Side-chain replacements in a nanobody against Tctex-type 1

The target is dynein light chain Tctex-type 1 from Eucestoda: MDEGEGQEQAAAFSSIEAAAVLKDTVALCLGKHEFCPCKIEQWTSGIIDQCLIQLAKLNRPFKYIVTCVIMQKNGTSLHTASSCYWDTNTDGSCTVKWENKTMYCIVTCFGLSI

The starting binder is a nanobody, with both chains numbered sequentially: QVQLQESGGGLVQPGGSLRLSCAASGLTFKDYVMGWFRQAPGKEREFVAMIDGSIGDTDYADSVKGRFTISRDNGKNTVYLQMDSLKPEDTAVYYCAAQDWARKNNFRKGEGNSWGQGTQVTVSS

Predicted complex (target, then binder):
Amino acid sequence: MDEGEGQEQAAAFSSIEAAAVLKDTVALCLGKHEFCPCKIEQWTSGIIDQCLIQLAKLNRPFKYIVTCVIMQKNGTSLHTASSCYWDTNTDGSCTVKWENKTMYCIVTCFGLSI
Amino acid sequence: QVQLQESGGGLVQPGGSLRLSCAASGLTFKDYVMGWFRQAPGKEREFVAMIDGSIGDTDYADSVKGRFTISRDNGKNTVYLQMDSLKPEDTAVYYCAAQDWARKNNFRKGEGNSWGQGTQVTVSS
Repeated sequence: MDEGEGQEQAAAFSSIEAAAVLKDTVALCLGKHEFCPCKIEQWTSGIIDQCLIQLAKLNRPFKYIVTCVIMQKNGTSLHTASSCYWDTNTDGSCTVKWENKTMYCIVTCFGLSI
Repeated sequence: QVQLQESGGGLVQPGGSLRLSCAASGLTFKDYVMGWFRQAPGKEREFVAMIDGSIGDTDYADSVKGRFTISRDNGKNTVYLQMDSLKPEDTAVYYCAAQDWARKNNFRKGEGNSWGQGTQVTVSS
């Protein structure tokens, strides 16, 4: 257990902790599915909702913003970026890329300290 | 505390239909997977159907596919099992079950589920 990191970062966003939540949530939502245009809206909405629920269960003093992109594997590329003007000592973000044979899923969480 | 109350069981002739209901309290529907198990006399409780509270995925035991339909009412915190083309082998006590969504892969095995008291379904000629 890191002695200095735990004291100073008790109120700071943990990207490791959040990334685990995002990864597990996407896998539970999409792990049995192949890309289906008819289901994409339902899947993105469900992933976002569950990410927020599971992040809230961490009981950290943060406001969360979660975005989700699902993209069919079709030989094209995607680039995304974000930048934030916030408190760099406490606020943070993480992005998880998940994939299977037919699609990518990119989920980003932004955590802003209360 | 999760509480589950089944209703809708009864006696029906082969080929008939019943609709079971499970009213849930003490849970937020999106936080759970819910569904149905059944237990015939002298047999182990077996999985029948489930519905994911998040994305609405459904799953069924092979023995009921095409005859049973699980659904939910988001506003009433209630899960339904529509049972059509009933057979004598469907005779059992039907139990509503719920499991935390993050552990939904355990639901089908019955591990860690919350259970209702059960409702009797009897299919006899």

All structures and outcomes here are computed, so every statement about binding is a prediction rather than a measurement.

Q: The starting design is the initial reference. In its CDR2 loop, D57 hydrogen-bonds to the target's H33. What does D57T do?

A: It is predicted to be strongly deleterious, and the model cannot place the variant on the target with confidence. Threonine is uncharged and branches close to the backbone, so it may be a poor substitute for a carboxylate facing histidine. D57 stays.

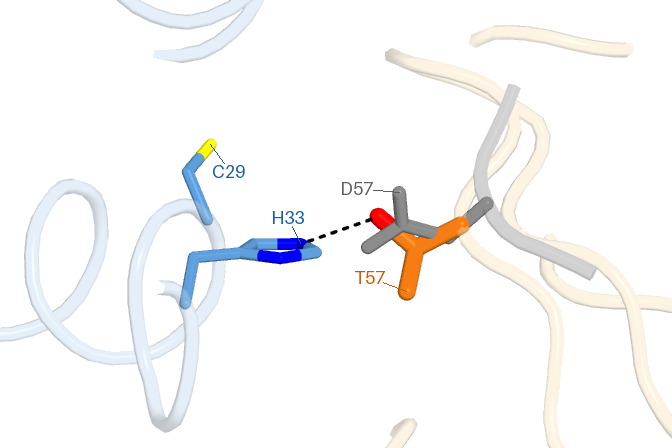
D57T beside the target's C29 and H33, with the old side chain gray, the new one orange and target residues blue. In every panel, a dashed line is a polar contact in that particular model; the description keeps to bonds found in a majority of the models.

Q: Binder K104, in CDR3, lies against the target's L28 and hydrogen-bonds to its backbone. How does K104R fare?

A: The variant ranks far worse than the reference and yields no reliable complex. Arginine keeps the positive charge, so charge alone is evidently insufficient. Its broad, flat tip may fit here less well than lysine's compact amine. The reference is unchanged.

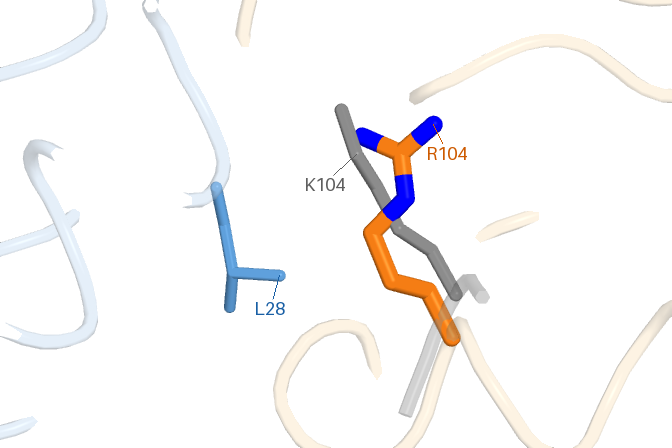
K104R with the target's L28.

Q: The next trial returns to the aspartate that bonds to the target's H33. What happens with D57L?

A: By the model, this design is much less likely to bind, and its position on the target is uncertain. Leucine's side chain cannot form a hydrogen bond. Together with the threonine result, this suggests that the carboxylate itself matters, and D57 is retained.

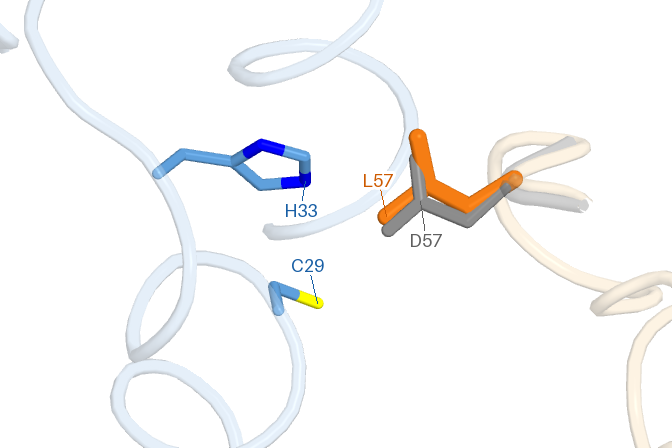
D57L laid onto the reference's pose, near the target's C29 and H33.

Q: W101, in the binder's CDR3, nestles against T25, L28, C29 and Q50 of the target. What is the effect of W101Y?

A: The replacement is predicted to be deleterious, with no dependable binding geometry. Tyrosine is still aromatic, but its single ring probably covers less of this helical, partly nonpolar patch than tryptophan's fused rings do. The reference keeps W101.

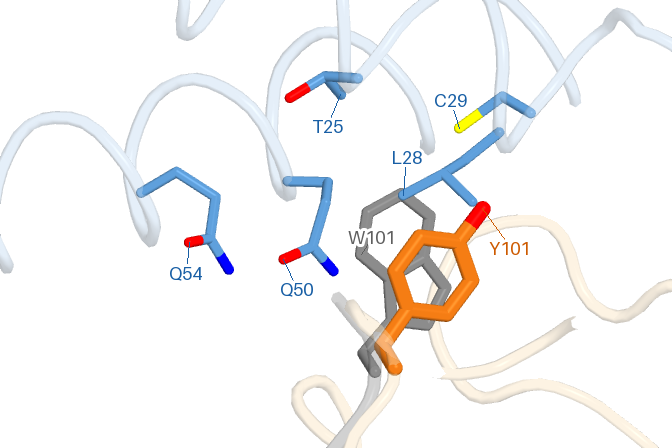
W101Y among the target's T25, L28, C29, Q50 and Q54.

Q: In CDR2, binder I55 rests on the target's C29 and G46, while its backbone hydrogen-bonds to the target's Q42. How does I55N compare with the reference?

A: It ranks far worse, and the model settles on no convincing arrangement. Asparagine puts a polar amide where a hydrocarbon side chain sat. Burying that group without good partners would be costly, which may explain the drop. I55 remains.

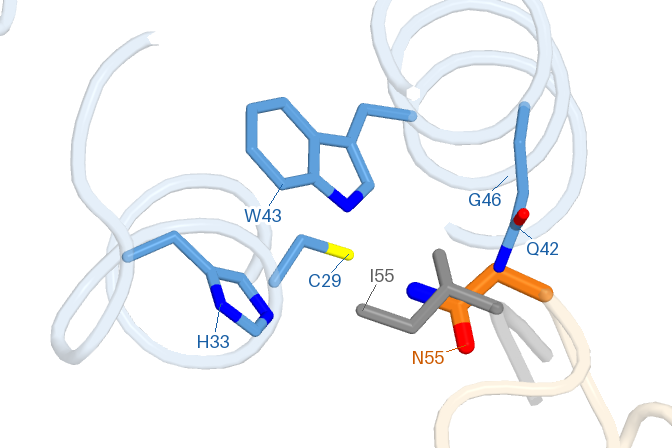
I55N with the target's C29, H33, Q42, W43 and G46.

Q: Binder S54, also in CDR2, hydrogen-bonds to the backbone of the target's G46 and touches its Q50. What follows from S54R?

A: The prediction is strongly unfavorable, and no trustworthy complex emerges. Serine sits close enough to the target helix to reach its backbone, so a long arginine plausibly has too little room. The replacement is dropped.

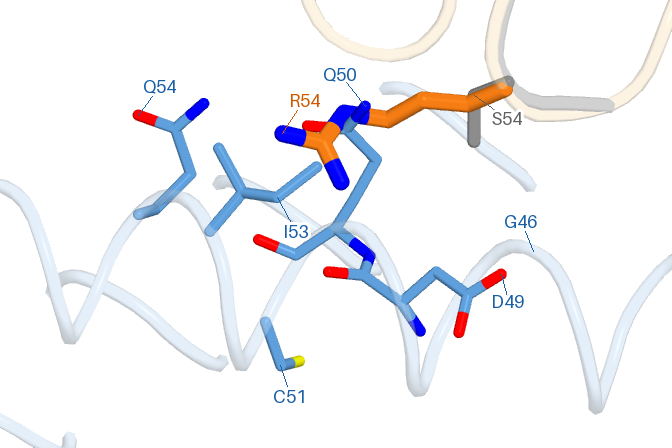
S54R superimposed on the reference's pose, with the target's G46, D49, Q50, C51, I53 and Q54.

Q: K104 of the binder still contacts both the surface and the backbone of the target's L28. What does the model make of K104T?

A: It finds the variant much less likely to bind and cannot position it reliably. Threonine can donate a hydrogen bond, but it is probably too short to lie along the target's L28 and reach the same backbone partner. The starting design remains the reference.

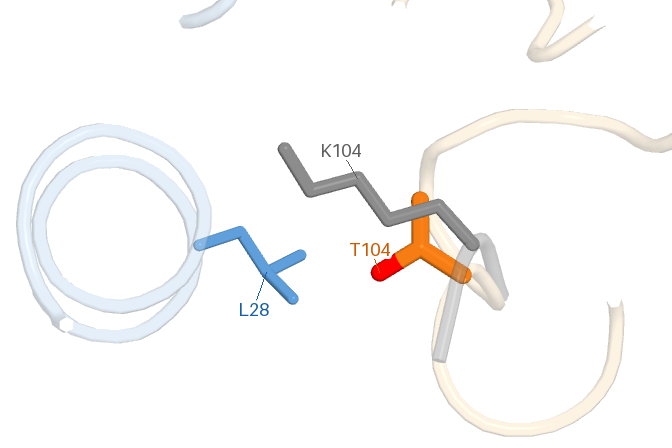
K104T placed on the reference's pose, next to the target's L28.

Q: Binder D31, in CDR1, only grazes the target's Q50 and I53. How does D31E turn out?

A: It is predicted to be beneficial. E31 now rests against the target's I53. Glutamate has the same charge as aspartate and an extra methylene group, which likely gives it the reach to make a proper contact with this nonpolar side chain. The D31E design becomes the reference.

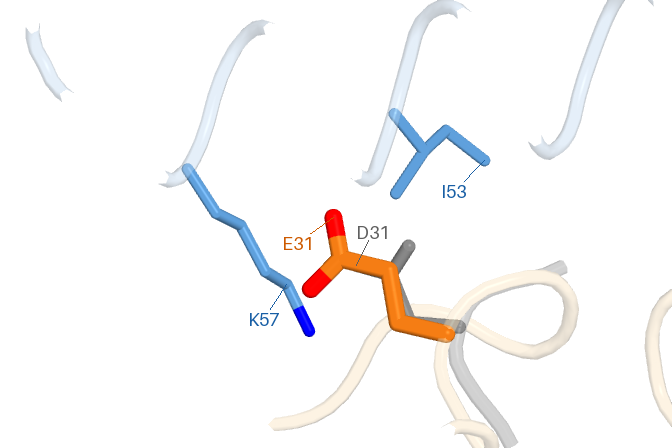
D31E with the target's I53 and K57.

Q: With E31 in place, binder K104 still lies on the target's L28 and bonds to its backbone. How does K104R do in this background?

A: It ranks worse than the new reference. This time there is a modelled complex to inspect: R104 still leans on the target's L28, but the hydrogen bond to its backbone is gone. Elsewhere, binder T58 gains a backbone hydrogen bond to the target's K32, which apparently does not compensate. Lysine's length and tip seem better matched to the site, and K104 stays.

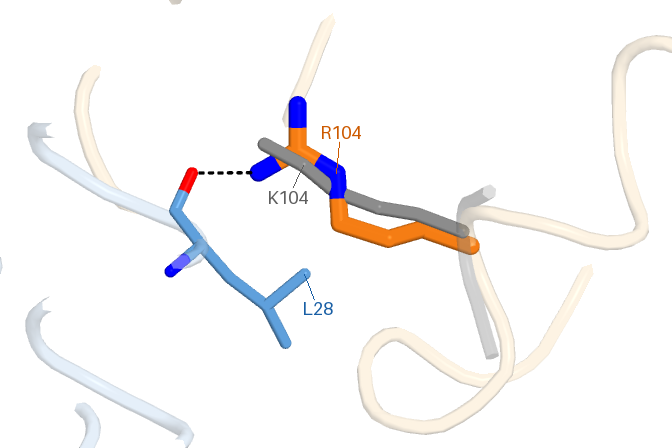
K104R in the D31E background, with the target's L28.

Q: The same lysine, with its hydrogen bond and nonpolar contact at the target's L28, is the subject of another trial. What does K104F do?

A: The predicted effect is severely deleterious, leaving the binder without a well-defined placement. Phenylalanine could in principle sit against a leucine, but its rigid ring has no donor for a backbone hydrogen bond. Nonpolar bulk alone appears inadequate, so the reference stands.

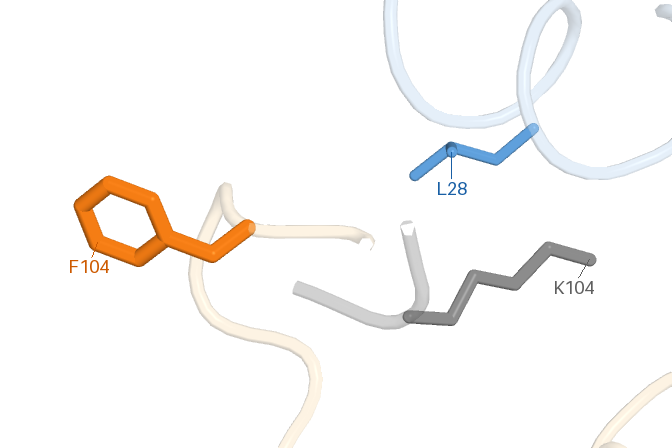
K104F overlaid on the reference's pose, beside the target's L28.

Q: In the current reference, binder S54 touches the target's Q50 but no longer shows its hydrogen bond to the target's G46. What is the outcome of S54H?

A: The variant is less likely to bind, by the model. H54 contacts the target's G46 and D49 and hydrogen-bonds to the latter. However, it leaves the target's Q50, and neighboring binder I55 loses contact with the target's W43. The ring may shift the loop enough to cost more than the new bond earns. S54 is kept for this comparison's next round of reference.

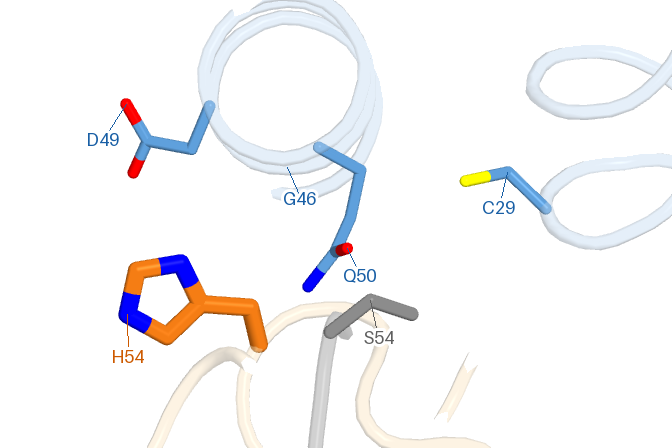
S54H with the target's C29, G46, D49 and Q50.

Q: Binder D100, in CDR3, forms a salt bridge with the target's K57. How does D100H rank?

A: It ranks far below the reference, and the model offers no credible docking. Histidine is mostly neutral at physiological pH and cannot supply a negative charge opposite lysine. Loss of the ion pair is the likely cause, and D100 is retained.

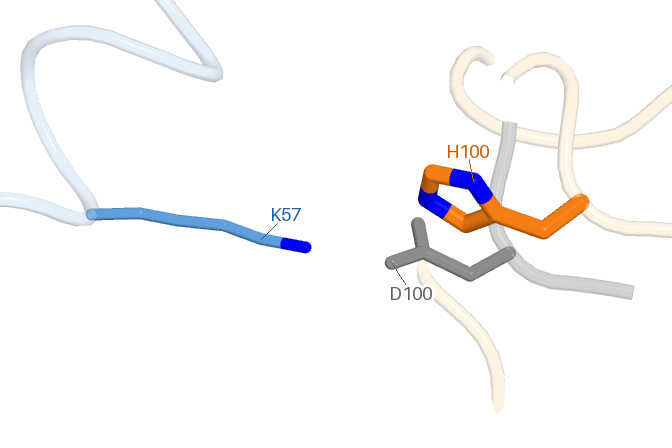
D100H with the target's K57.

Q: Binder S54 still makes its contact with the target's Q50. What comes of S54T?

A: The model rates this design more likely to bind than the reference. T54 sits against the target's G46 and Q50 and hydrogen-bonds to the latter. Threonine keeps the hydroxyl and adds only a methyl group, which plausibly fills a small space that histidine and arginine would crowd. D31E/S54T becomes the reference.

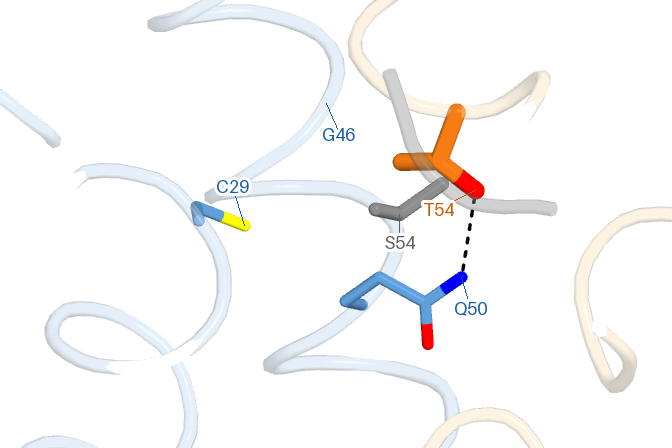
S54T with the target's C29, G46 and Q50.

Q: In this reference, binder I55 lies against the target's C29 and W43. What does I55L change?

A: The replacement is predicted to be deleterious. L55 keeps those contacts, also reaches the target's G46 and makes a backbone hydrogen bond to the target's Q42. Next door, though, binder T54 no longer presses against the target's Q50. Leucine branches farther from the backbone than isoleucine and may seat the loop differently, although the contacts alone do not clearly explain the decline. I55 stays.

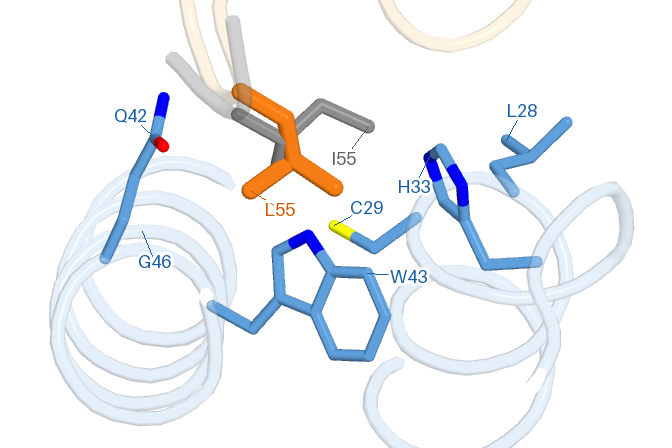
I55L with the target's L28, C29, H33, Q42, W43 and G46.

Q: Starting again from the isoleucine that rests on the target's C29 and W43, how does I55T fare?

A: It ranks far worse than the reference. T55 still touches the target's C29 and gains a backbone hydrogen bond to the target's Q42, but loses the target's W43. Elsewhere, binder E31 forms a salt bridge with the target's K57, and binder D57 hydrogen-bonds to the target's Q42 and W43. These polar gains apparently cannot make up for a smaller, less hydrophobic residue at position 55. The reference is unchanged.

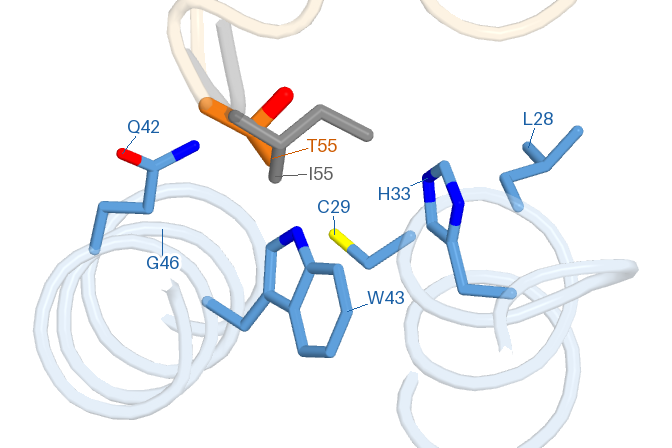
I55T with the target's L28, C29, H33, Q42, W43 and G46.

Q: Binder N105, in CDR3, makes only glancing contact with the target's L28. What is the result of N105G?

A: The design is predicted to be much less likely to bind, and its placement becomes uncertain. So faint a contact does not explain the size of the effect. Glycine may loosen the loop that presents the binder's W101 and K104. N105 is kept.

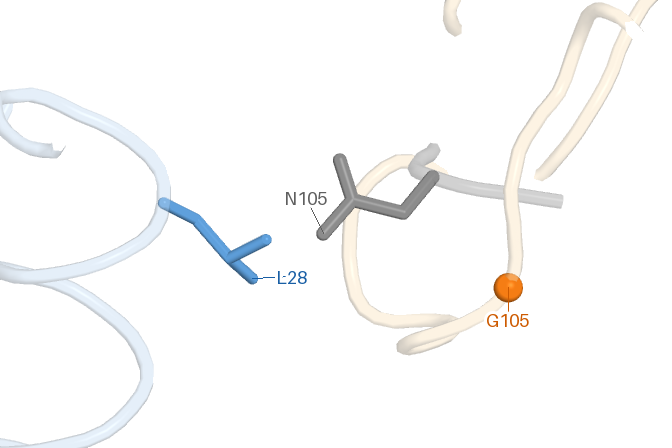
N105G laid over the reference's pose, near the target's L28.

The best design overall is D31E/S54T, which ranks far better than the start and has a moderately confident predicted interface. Its sequence is: QVQLQESGGGLVQPGGSLRLSCAASGLTFKEYVMGWFRQAPGKEREFVAMIDGTIGDTDYADSVKGRFTISRDNGKNTVYLQMDSLKPEDTAVYYCAAQDWARKNNFRKGEGNSWGQGTQVTVSS

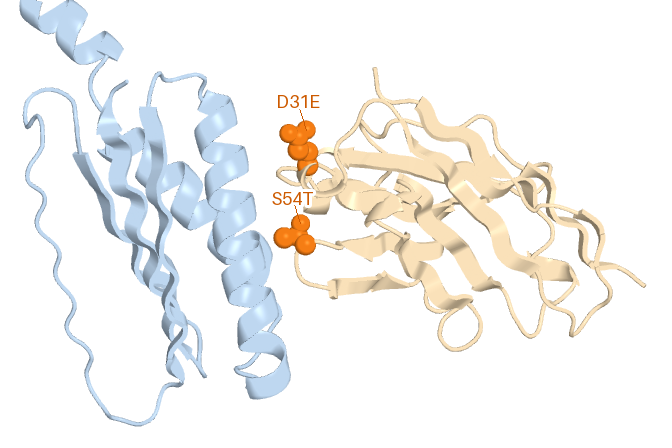
The whole final complex, with the target pale blue, the binder pale orange and the side chains that differ from the start as orange spheres.

On this largely helical face of the target, the predictions favor well-fitted nonpolar side chains supported by specific polar contacts. Binder position 101 is best served by tryptophan, spread across the target's T25, L28, C29 and Q50. Position 55 favors isoleucine against the target's C29 and W43, and position 54 a small threonine against the target's G46 and Q50. Glutamate at binder position 31 has the length to meet the target's I53.

Among the polar contacts, the predictions favor aspartate at binder position 57 for the target's H33, aspartate at 100 for the target's K57, and lysine at 104 for both the surface and backbone of the target's L28. Binder K30 forms a salt bridge with the target's D49 and a backbone hydrogen bond to its Q50, though no trial tests its importance.

The predictions argue against bulky residues at binder position 54, polar ones at 55, loss of the acid at 57 or 100, and glycine at 105. Even the close substitutions I55L, W101Y and K104R rank worse. Extra hydrogen bonds are not enough by themselves: the model favors modest additions that leave the existing fit largely intact.